# Fitting a nanobody to a transglutaminase-like cysteine peptidase

This site asks a binder to cover nonpolar side chains that lie among acidic groups, an arginine and exposed backbone. Covering nonpolar surface generally helps binding, but polar groups stripped of water need new partners. The target is a transglutaminase-like cysteine peptidase from Gammaproteobacteria, possibly one domain of it, and the binder is a 124-residue nanobody.

Target sequence: MEGAVNRRPWRAWLFGLLLTTLASVATASGGATVDSARMERAMVADFGEAGLFMLQRWLDFVESARSLSEQEQLTAVNDFFNTYIEWVEDIVLWGEEDYWSTPMETLGMAAGDCEDYSIAKYMTLRLLGVPNERLRLIYVNAQYRGASVAHMVLGYYPSPTAVPQILDNINPTIVPANQRTDLRPVFSFNDRGLWVGNSAAPAAEPTARLSRWGDVLQRMQQEGFQF

Starting nanobody: QVQLVESGGGLVQAGDSLRLACAASGITSSLNVMGWFRQAPGKEREYIARILVASGKAYYADSVKGRYTISRDNAKNTAYLQMNSLKPEDTANYYCAAVLAIIIDGYVIRSEYWGQGTQVTVSS

Computed backbone of the complex, before any changes:
């Protein structure tokens, strides 16, 4: 029974009808969800059978990870992307700095750069029920092989003032940020806030200052994400 | 063995159009993405455009958006780059690239291939 989804609620719907119809989509329940059938169709259309295989692996992984503790989910999600996505940096021919991939696009390419890894990990944890306020994408200057390079990592904040745990594709060990002296934060963001440096309080709305982030969020919704 | 062969380069005048082709041969697995890059003398290689082979969805670098169009013919395993309103700064060696994907033992393995390039020279 899908009629109510395509219309404004009407007073006639106040009869409290409990509908147990077959739902081919994940039901929203105060967190991120994904319409897996819609995403599978989009993946086949754009990336074919190899993309669909990777998407199905990810969907199976998400379902298996739901029973893990939140801390175990951090490790499992970090390891999933670090294992199955090829790191492609400045020799990557398909990822420009000015295009941020959705998780579906990263899975479909089976490759990504630091932004793509971090965005995919962020959204996967959101699907697993990790609250948005505990997650930030962190743009850093990183010391890597003797040079300072722009990089992005995912921070997990158990509280707003906590030292975050860092999920990274370059260093796969999850440790607190104060043990990552190779990283210097510049700014961080999630779907609600933009923070400068390591400040605990947000400075601005992220989509107002980061057009790439707004663009990625919109494309994720078109692919079947709800958040 | 996968090979990419570019064609269609040459000398043209500013404002002219040119169409490059990249023919892929030896394809034994799924052709995932094809794309175009260019390199002017003394400069780093620059991304131009890519196309998802399955859907035909195309993406462009800002420097060429609105002037260039990428397309493909899947029956011929060929990608095309239509370049319009050419400028002297478009002078470069143009390279085709392709990404193949294959599933082996539960992993998607990417293989990248590059052509030898075709020269485009735009005189003022």

Every structure and every change in binding here comes from prediction, not measurement. Each candidate carries one or more replacements in the template, the best design so far, and is compared with it. Numbering is sequential along each chain rather than by an antibody scheme.

## 1. Leu52Phe, Ser55Thr and Tyr107Phe

Given these three replacements, predicted binding drops sharply. In the template's CDR2 loop, Leu52 rests against target Asp46 and Phe47, while Ser55 hydrogen-bonds to that aspartate. In CDR3, Tyr107 lies against target Tyr84. Extra bulk may crowd CDR2, but the candidate cannot be placed reliably, and no single replacement can be blamed. The template stays.

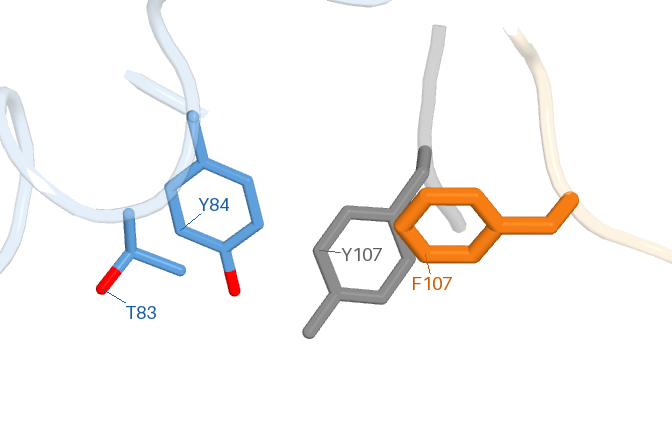
Tyr107Phe is overlaid on the template's pose near target Thr83 and Tyr84, with the old side chain gray, the new one orange and target residues blue. Here and below, any dashes link polar atoms that lie close in one sampled model; the description keeps to bonds found in a majority of the models.

## 2. Ser55Gly

The Ser55Gly form is predicted to perform worse than the template. Glycine keeps the backbone hydrogen bond with target Ala45 but loses serine's hydrogen bond and packing with target Asp46. A small hydroxyl is a good partner for a carboxylate, which probably explains the loss. Serine stays.

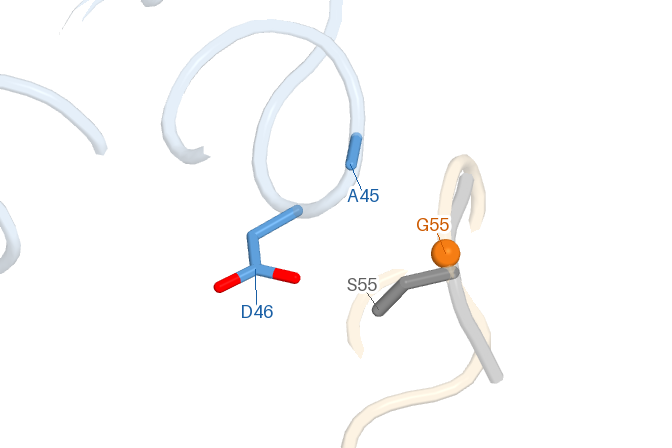
Ser55Gly is shown with target Ala45 and Asp46.

## 3. Leu52Gly, Ser55Gly and Arg110Ala

Owing to these replacements, the modelled complex weakens greatly. Two of them strip away side chains that meet target Asp46. The third removes the arginine that forms a salt bridge with target Glu86 and leans on target Ala110 and Ala111. Trimming both patches may leave too little to hold, though no dependable pose emerges to show it. The candidate is discarded.

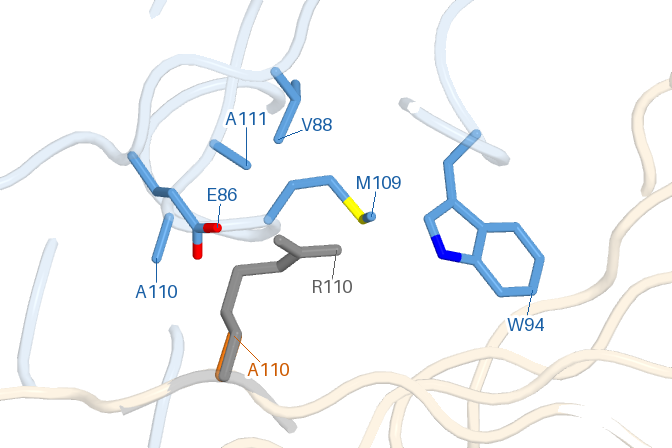
Arg110Ala is overlaid on the template's pose near target Glu86, Ala110 and Ala111.

## 4. Ile103Met

If Ile103Met goes ahead, the template is expected to remain the better binder. Either side chain at this CDR3 position meets Ala50 and Phe53 on a target helix, and binder Arg50 even gains a hydrogen bond to the backbone of target Leu93. The contacts do not explain the loss, although flexible methionine may cost more to hold still. Isoleucine stays.

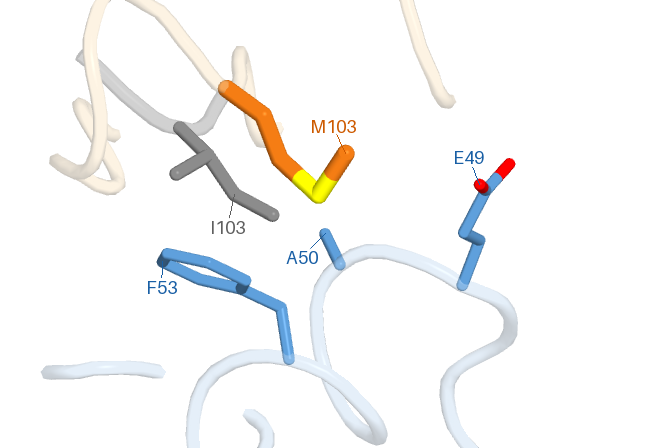
Ile103Met is shown near target Glu49, Ala50 and Phe53, with the old binder laid onto the new pose.

## 5. Arg50Tyr, Ser55Pro and Val108Ala

After these replacements, predicted affinity is much lower. The template's Arg50 lies against target Trp94 and hydrogen-bonds to its backbone, while its Val108 covers target Met54 and Ala110. Tyrosine lacks arginine's flexible reach, alanine covers less than valine, and proline has neither serine's hydroxyl nor its backbone NH. Any of these could matter, as the candidate's placement is uncertain. None is kept.

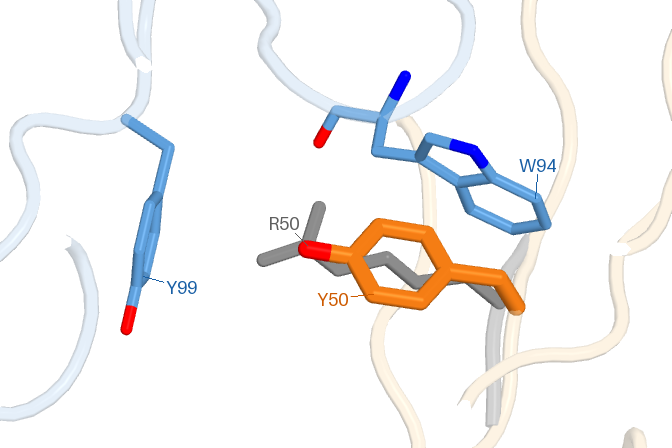
Arg50Tyr is overlaid on the template's pose beside target Trp94 and Tyr99.

## 6. Val33Ala and Arg110Phe

This variant is computed to be a far weaker binder than the template. Val33, in CDR1, ordinarily touches target Trp94 and Met109, and alanine offers them less surface. Phenylalanine puts a rigid, uncharged ring where arginine reaches toward target Glu86. Without a trustworthy pose, lost packing and poor fit both remain guesses. The template stands.

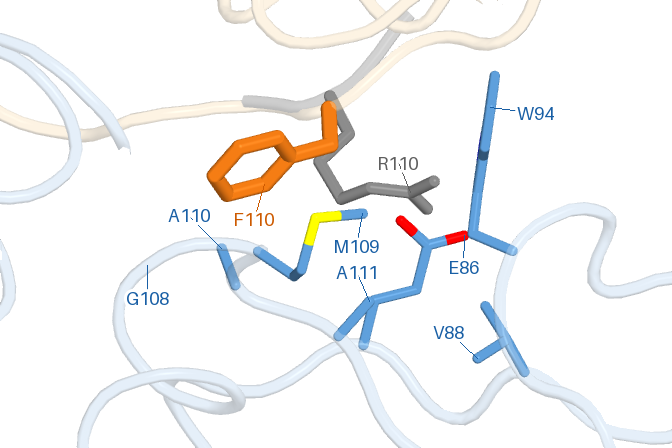
Arg110Phe is overlaid on the template's pose near target Glu86, Trp94 and Met109.

## 7. Arg110Val

Given Arg110Val, predicted binding rises. Valine keeps contact with target Ala110 but gives up target Ala111 and the salt bridge to Glu86. Elsewhere, binder Arg50 loses its hydrogen bond to target Trp94, and binder Asp62 no longer sits near the like charge of target Asp98.

Relief of that repulsion may help, and a compact nonpolar side chain may be cheaper to bury than arginine. The salt bridge, at least, appears dispensable. This candidate becomes the template.

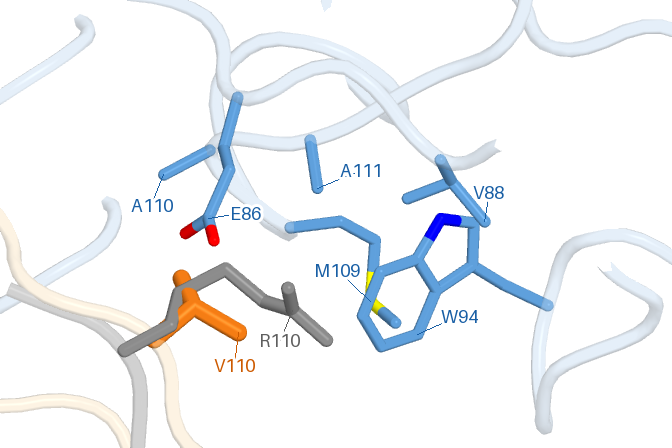
Arg110Val is shown with target Glu86, Ala110 and Ala111.

## 8. Gly35His

The Gly35His form is predicted to perform far worse than the template. Glycine at this CDR1 position has no consistent target contact, whereas histidine reaches target Leu93. The added contact does not explain the result, but the ring may take up room that the target loop or neighboring binder residues need. Glycine stays.

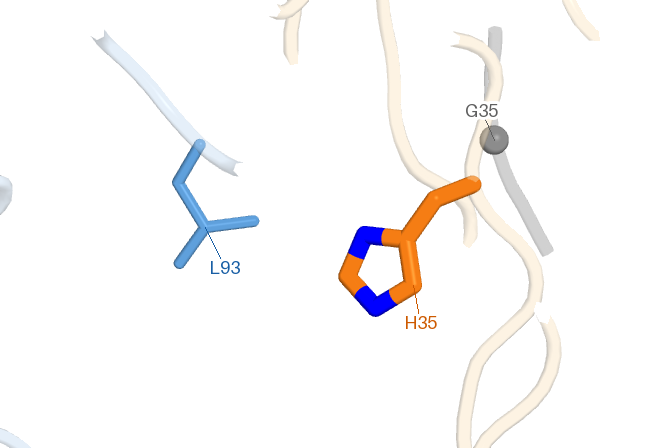
Gly35His is shown beside target Leu93.

## 9. Asp105Gly, Gly106Asp and Val110Arg

Owing to these CDR3 replacements, the modelled complex strengthens. The negative charge in effect moves one place along the loop. Asp105 has no steady partner, and its successor glycine only grazes target Phe53. Asp106 keeps the backbone hydrogen bond to target Arg57 and adds packing and a salt bridge with it.

The restored Arg110 regains target Glu86 and Ala111 and hydrogen-bonds to the backbone of target Met109. Binder Arg50's hydrogen bond and Asp62's like-charge pairing return, and binder Tyr47 meets target Trp94. Since valine alone improves on arginine in candidate 7, the relocated charge is a plausible source of the gain, but it is not tested separately. All three replacements enter the template.

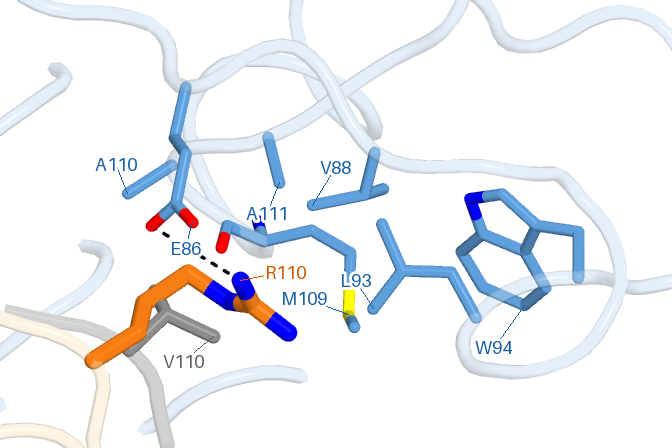
Val110Arg is shown with target Glu86, Met109, Ala110 and Ala111.

## 10. Ser55His, Lys57His and Ala101Val

If these replacements go ahead, the template is expected to be much the better binder. Its Ser55 and Lys57 hold target Asp46 through a hydrogen bond and a salt bridge, while its Ala101 just brushes target Ala50. Bulky, mostly neutral histidines probably serve the carboxylate poorly, but the pose is unresolved and valine may contribute. The candidate is dropped.

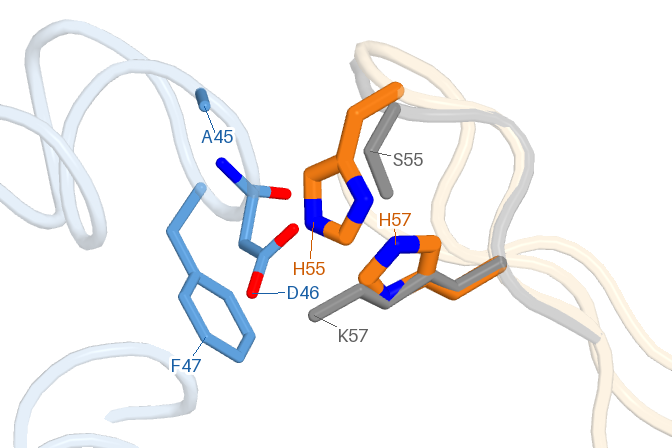
Ser55His and Lys57His are overlaid on the template's pose near target Ala45, Asp46 and Phe47.

## 11. Ala54Pro and Tyr107Arg

After these replacements, predicted affinity is higher. Ala54 only skims target residues 44 to 48, whereas proline settles against Asp46 and Phe47 there and may stiffen CDR2. Arg107 retains contact with target Tyr84 and trades packing against target Thr83 for a hydrogen bond to its backbone. Binder Asp106 also gains a hydrogen bond to Tyr84.

The like-charge pairing of binder Asp62 disappears, as do the contacts of binder Tyr47 with target Trp94 and binder Arg110 with target Met109. Either replacement could drive the gain, and both enter the template.

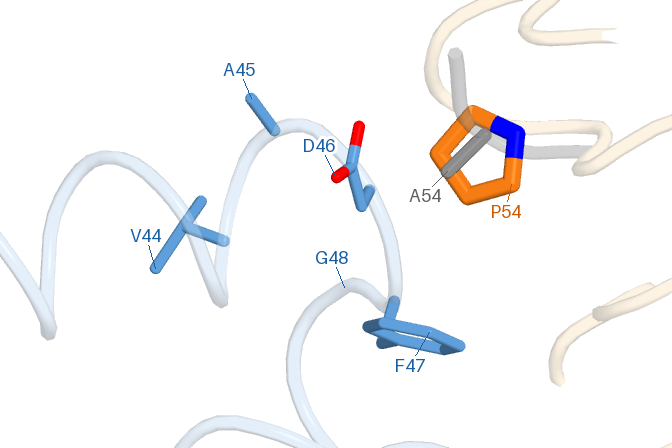
Ala54Pro is shown beside target Val44 through Gly48.

## 12. Ser55Gly

The Ser55Gly variant is computed to be a weaker binder than the new template. As in candidate 2, the backbone bond to target Ala45 survives while the contacts with target Asp46 vanish. Binder Lys57 also loses its salt bridge to that aspartate. New contacts from binder Pro54 to target Gly48 and binder Arg110 to target Met109 apparently cannot compensate, so serine stays.

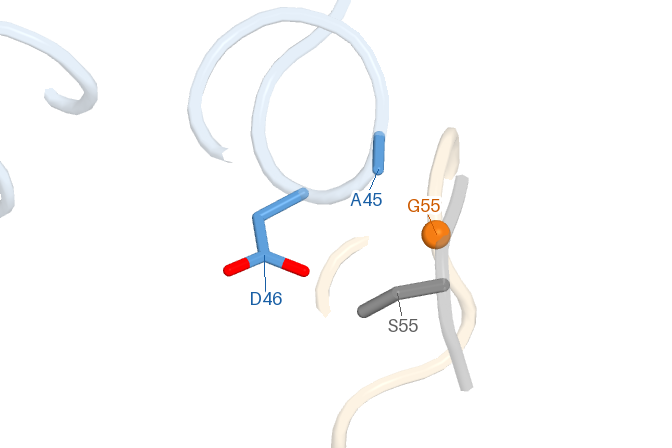
Ser55Gly is shown next to target Ala45 and Asp46.

## 13. Val33Pro, Asp106Trp and Arg107His

Given these replacements, predicted binding drops. Tryptophan and histidine still lie against target Arg57 and Tyr84 respectively, but the hydrogen bonds to target Arg57, Thr83 and Tyr84 are gone. Pro33 exchanges target Leu93 for Trp94, and binder Pro54 shifts from target Asp46 and Phe47 to Ala45. Ring packing may be a poor substitute for those polar bonds, though the other shifts cloud the cause. The template stands.

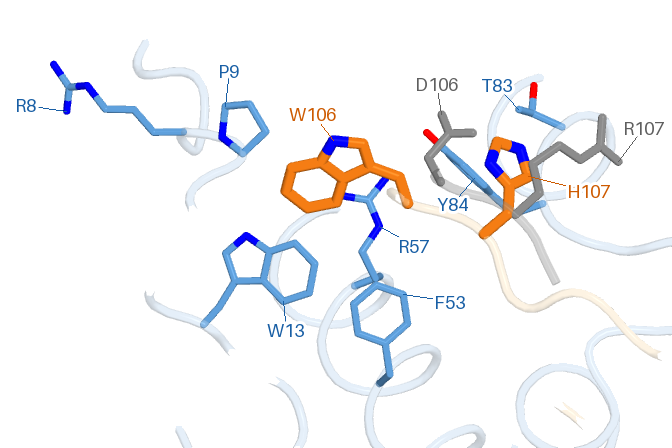
Asp106Trp and Arg107His are shown with target Phe53, Arg57, Thr83 and Tyr84.

## 14. Asn32Leu, Ala98Glu and Val108Pro

This form is predicted to perform far worse than the template. Leu32 makes firmer contact with target Met109 than asparagine does. Glu98 finds no steady partner where alanine grazes target Leu93. Pro108 keeps target Met54 and Ala110 but loses target Ala50 and Phe53. An unpaired charge and reduced helix coverage are both plausible costs. Nothing carries forward.

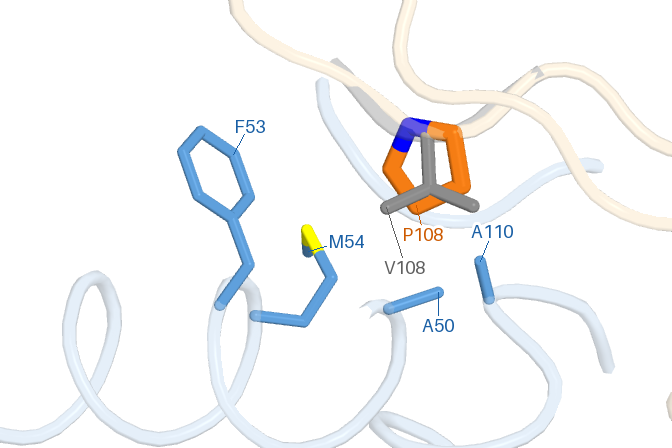
Val108Pro is shown with target Ala50, Phe53, Met54 and Ala110.

## 15. Asn32Gln and Ile103Val

After these replacements, predicted affinity is about the same. The longer glutamine hydrogen-bonds to the backbones of target Phe47 and Gly108, which asparagine scarcely reaches. Valine preserves contact with target Ala50 and Phe53. Both changes may be neutral, or a gain may offset a loss. The template is retained.

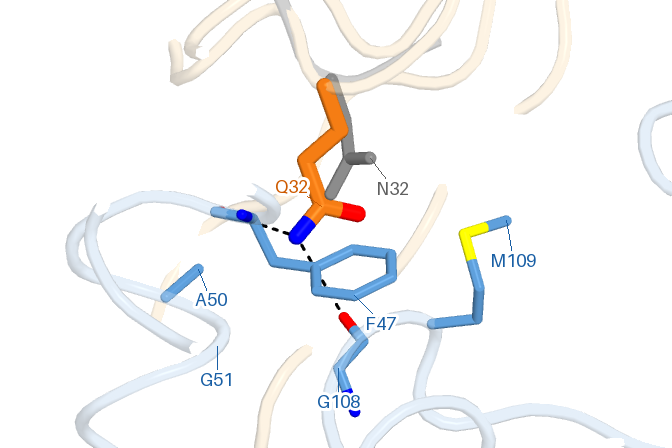
Asn32Gln is shown with target Phe47, Gly108 and Met109.

## 16. Arg50Tyr, Tyr59Ile and Asp106Asn

Owing to these replacements, the modelled complex weakens. Tyr50 still meets target Trp94, and Ile59 touches that residue as well as its existing partner, target Tyr99. Asn106 stays against target Arg57 but lacks the negative charge and the hydrogen bond to target Tyr84. Binder Lys57 also loses its salt bridge to target Asp46. These polar losses may outweigh the added packing, and the candidate is set aside.

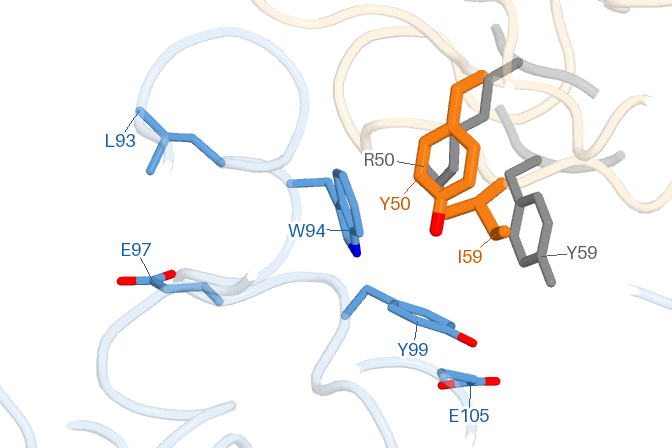
Arg50Tyr and Tyr59Ile are shown with target Trp94 and Tyr99.

## What this target wants from a binder

The best design is candidate 11, predicted to bind far better than the start. It carries Ala54Pro, Asp105Gly, Gly106Asp and Tyr107Arg, with position 110 back to arginine.

Final nanobody: QVQLVESGGGLVQAGDSLRLACAASGITSSLNVMGWFRQAPGKEREYIARILVPSGKAYYADSVKGRYTISRDNAKNTAYLQMNSLKPEDTANYYCAAVLAIIIGDRVIRSEYWGQGTQVTVSS

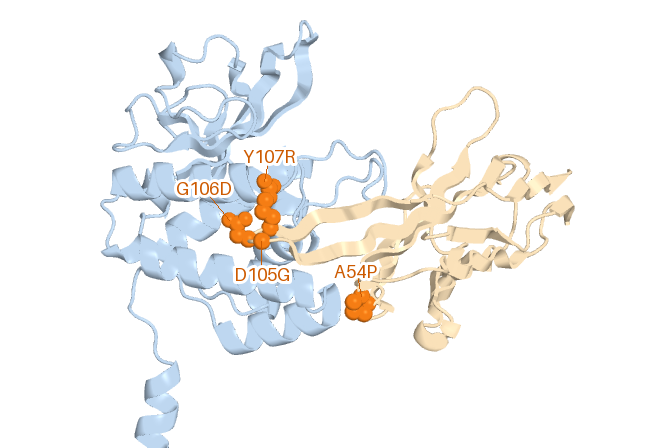
The final complex shows the target in pale blue and the binder in pale orange, with side chains that differ from the start as orange spheres.

In CDR2, the predictions favor a small hydroxyl at 55 and a positive charge at 57 to partner target Asp46, with Leu52 and Pro54 covering it and target Phe47. Serine has the clearest support, because removing its side chain alone lowers predicted binding in two templates.

In CDR3, they favor Gly105, Asp106 and Arg107 together, the last two offering polar partners to target Arg57, Thr83 and Tyr84. Branched nonpolar side chains at 103 and 108 suit the target helix around Phe53. Binder position 110 accepts compact valine or an arginine that reaches target Glu86. Binder Val33, Phe37, Arg50 and Val99 supply packing around the target loop from Val92 to Trp94.

The predictions disfavor histidine at binder position 35, glycine at 55 and methionine at 103. Less certainly, since the evidence comes from combined replacements, they discourage rings at 55 and 57, removing the charge at 106 and adding one at 98. An extra contact does not by itself ensure better predicted binding.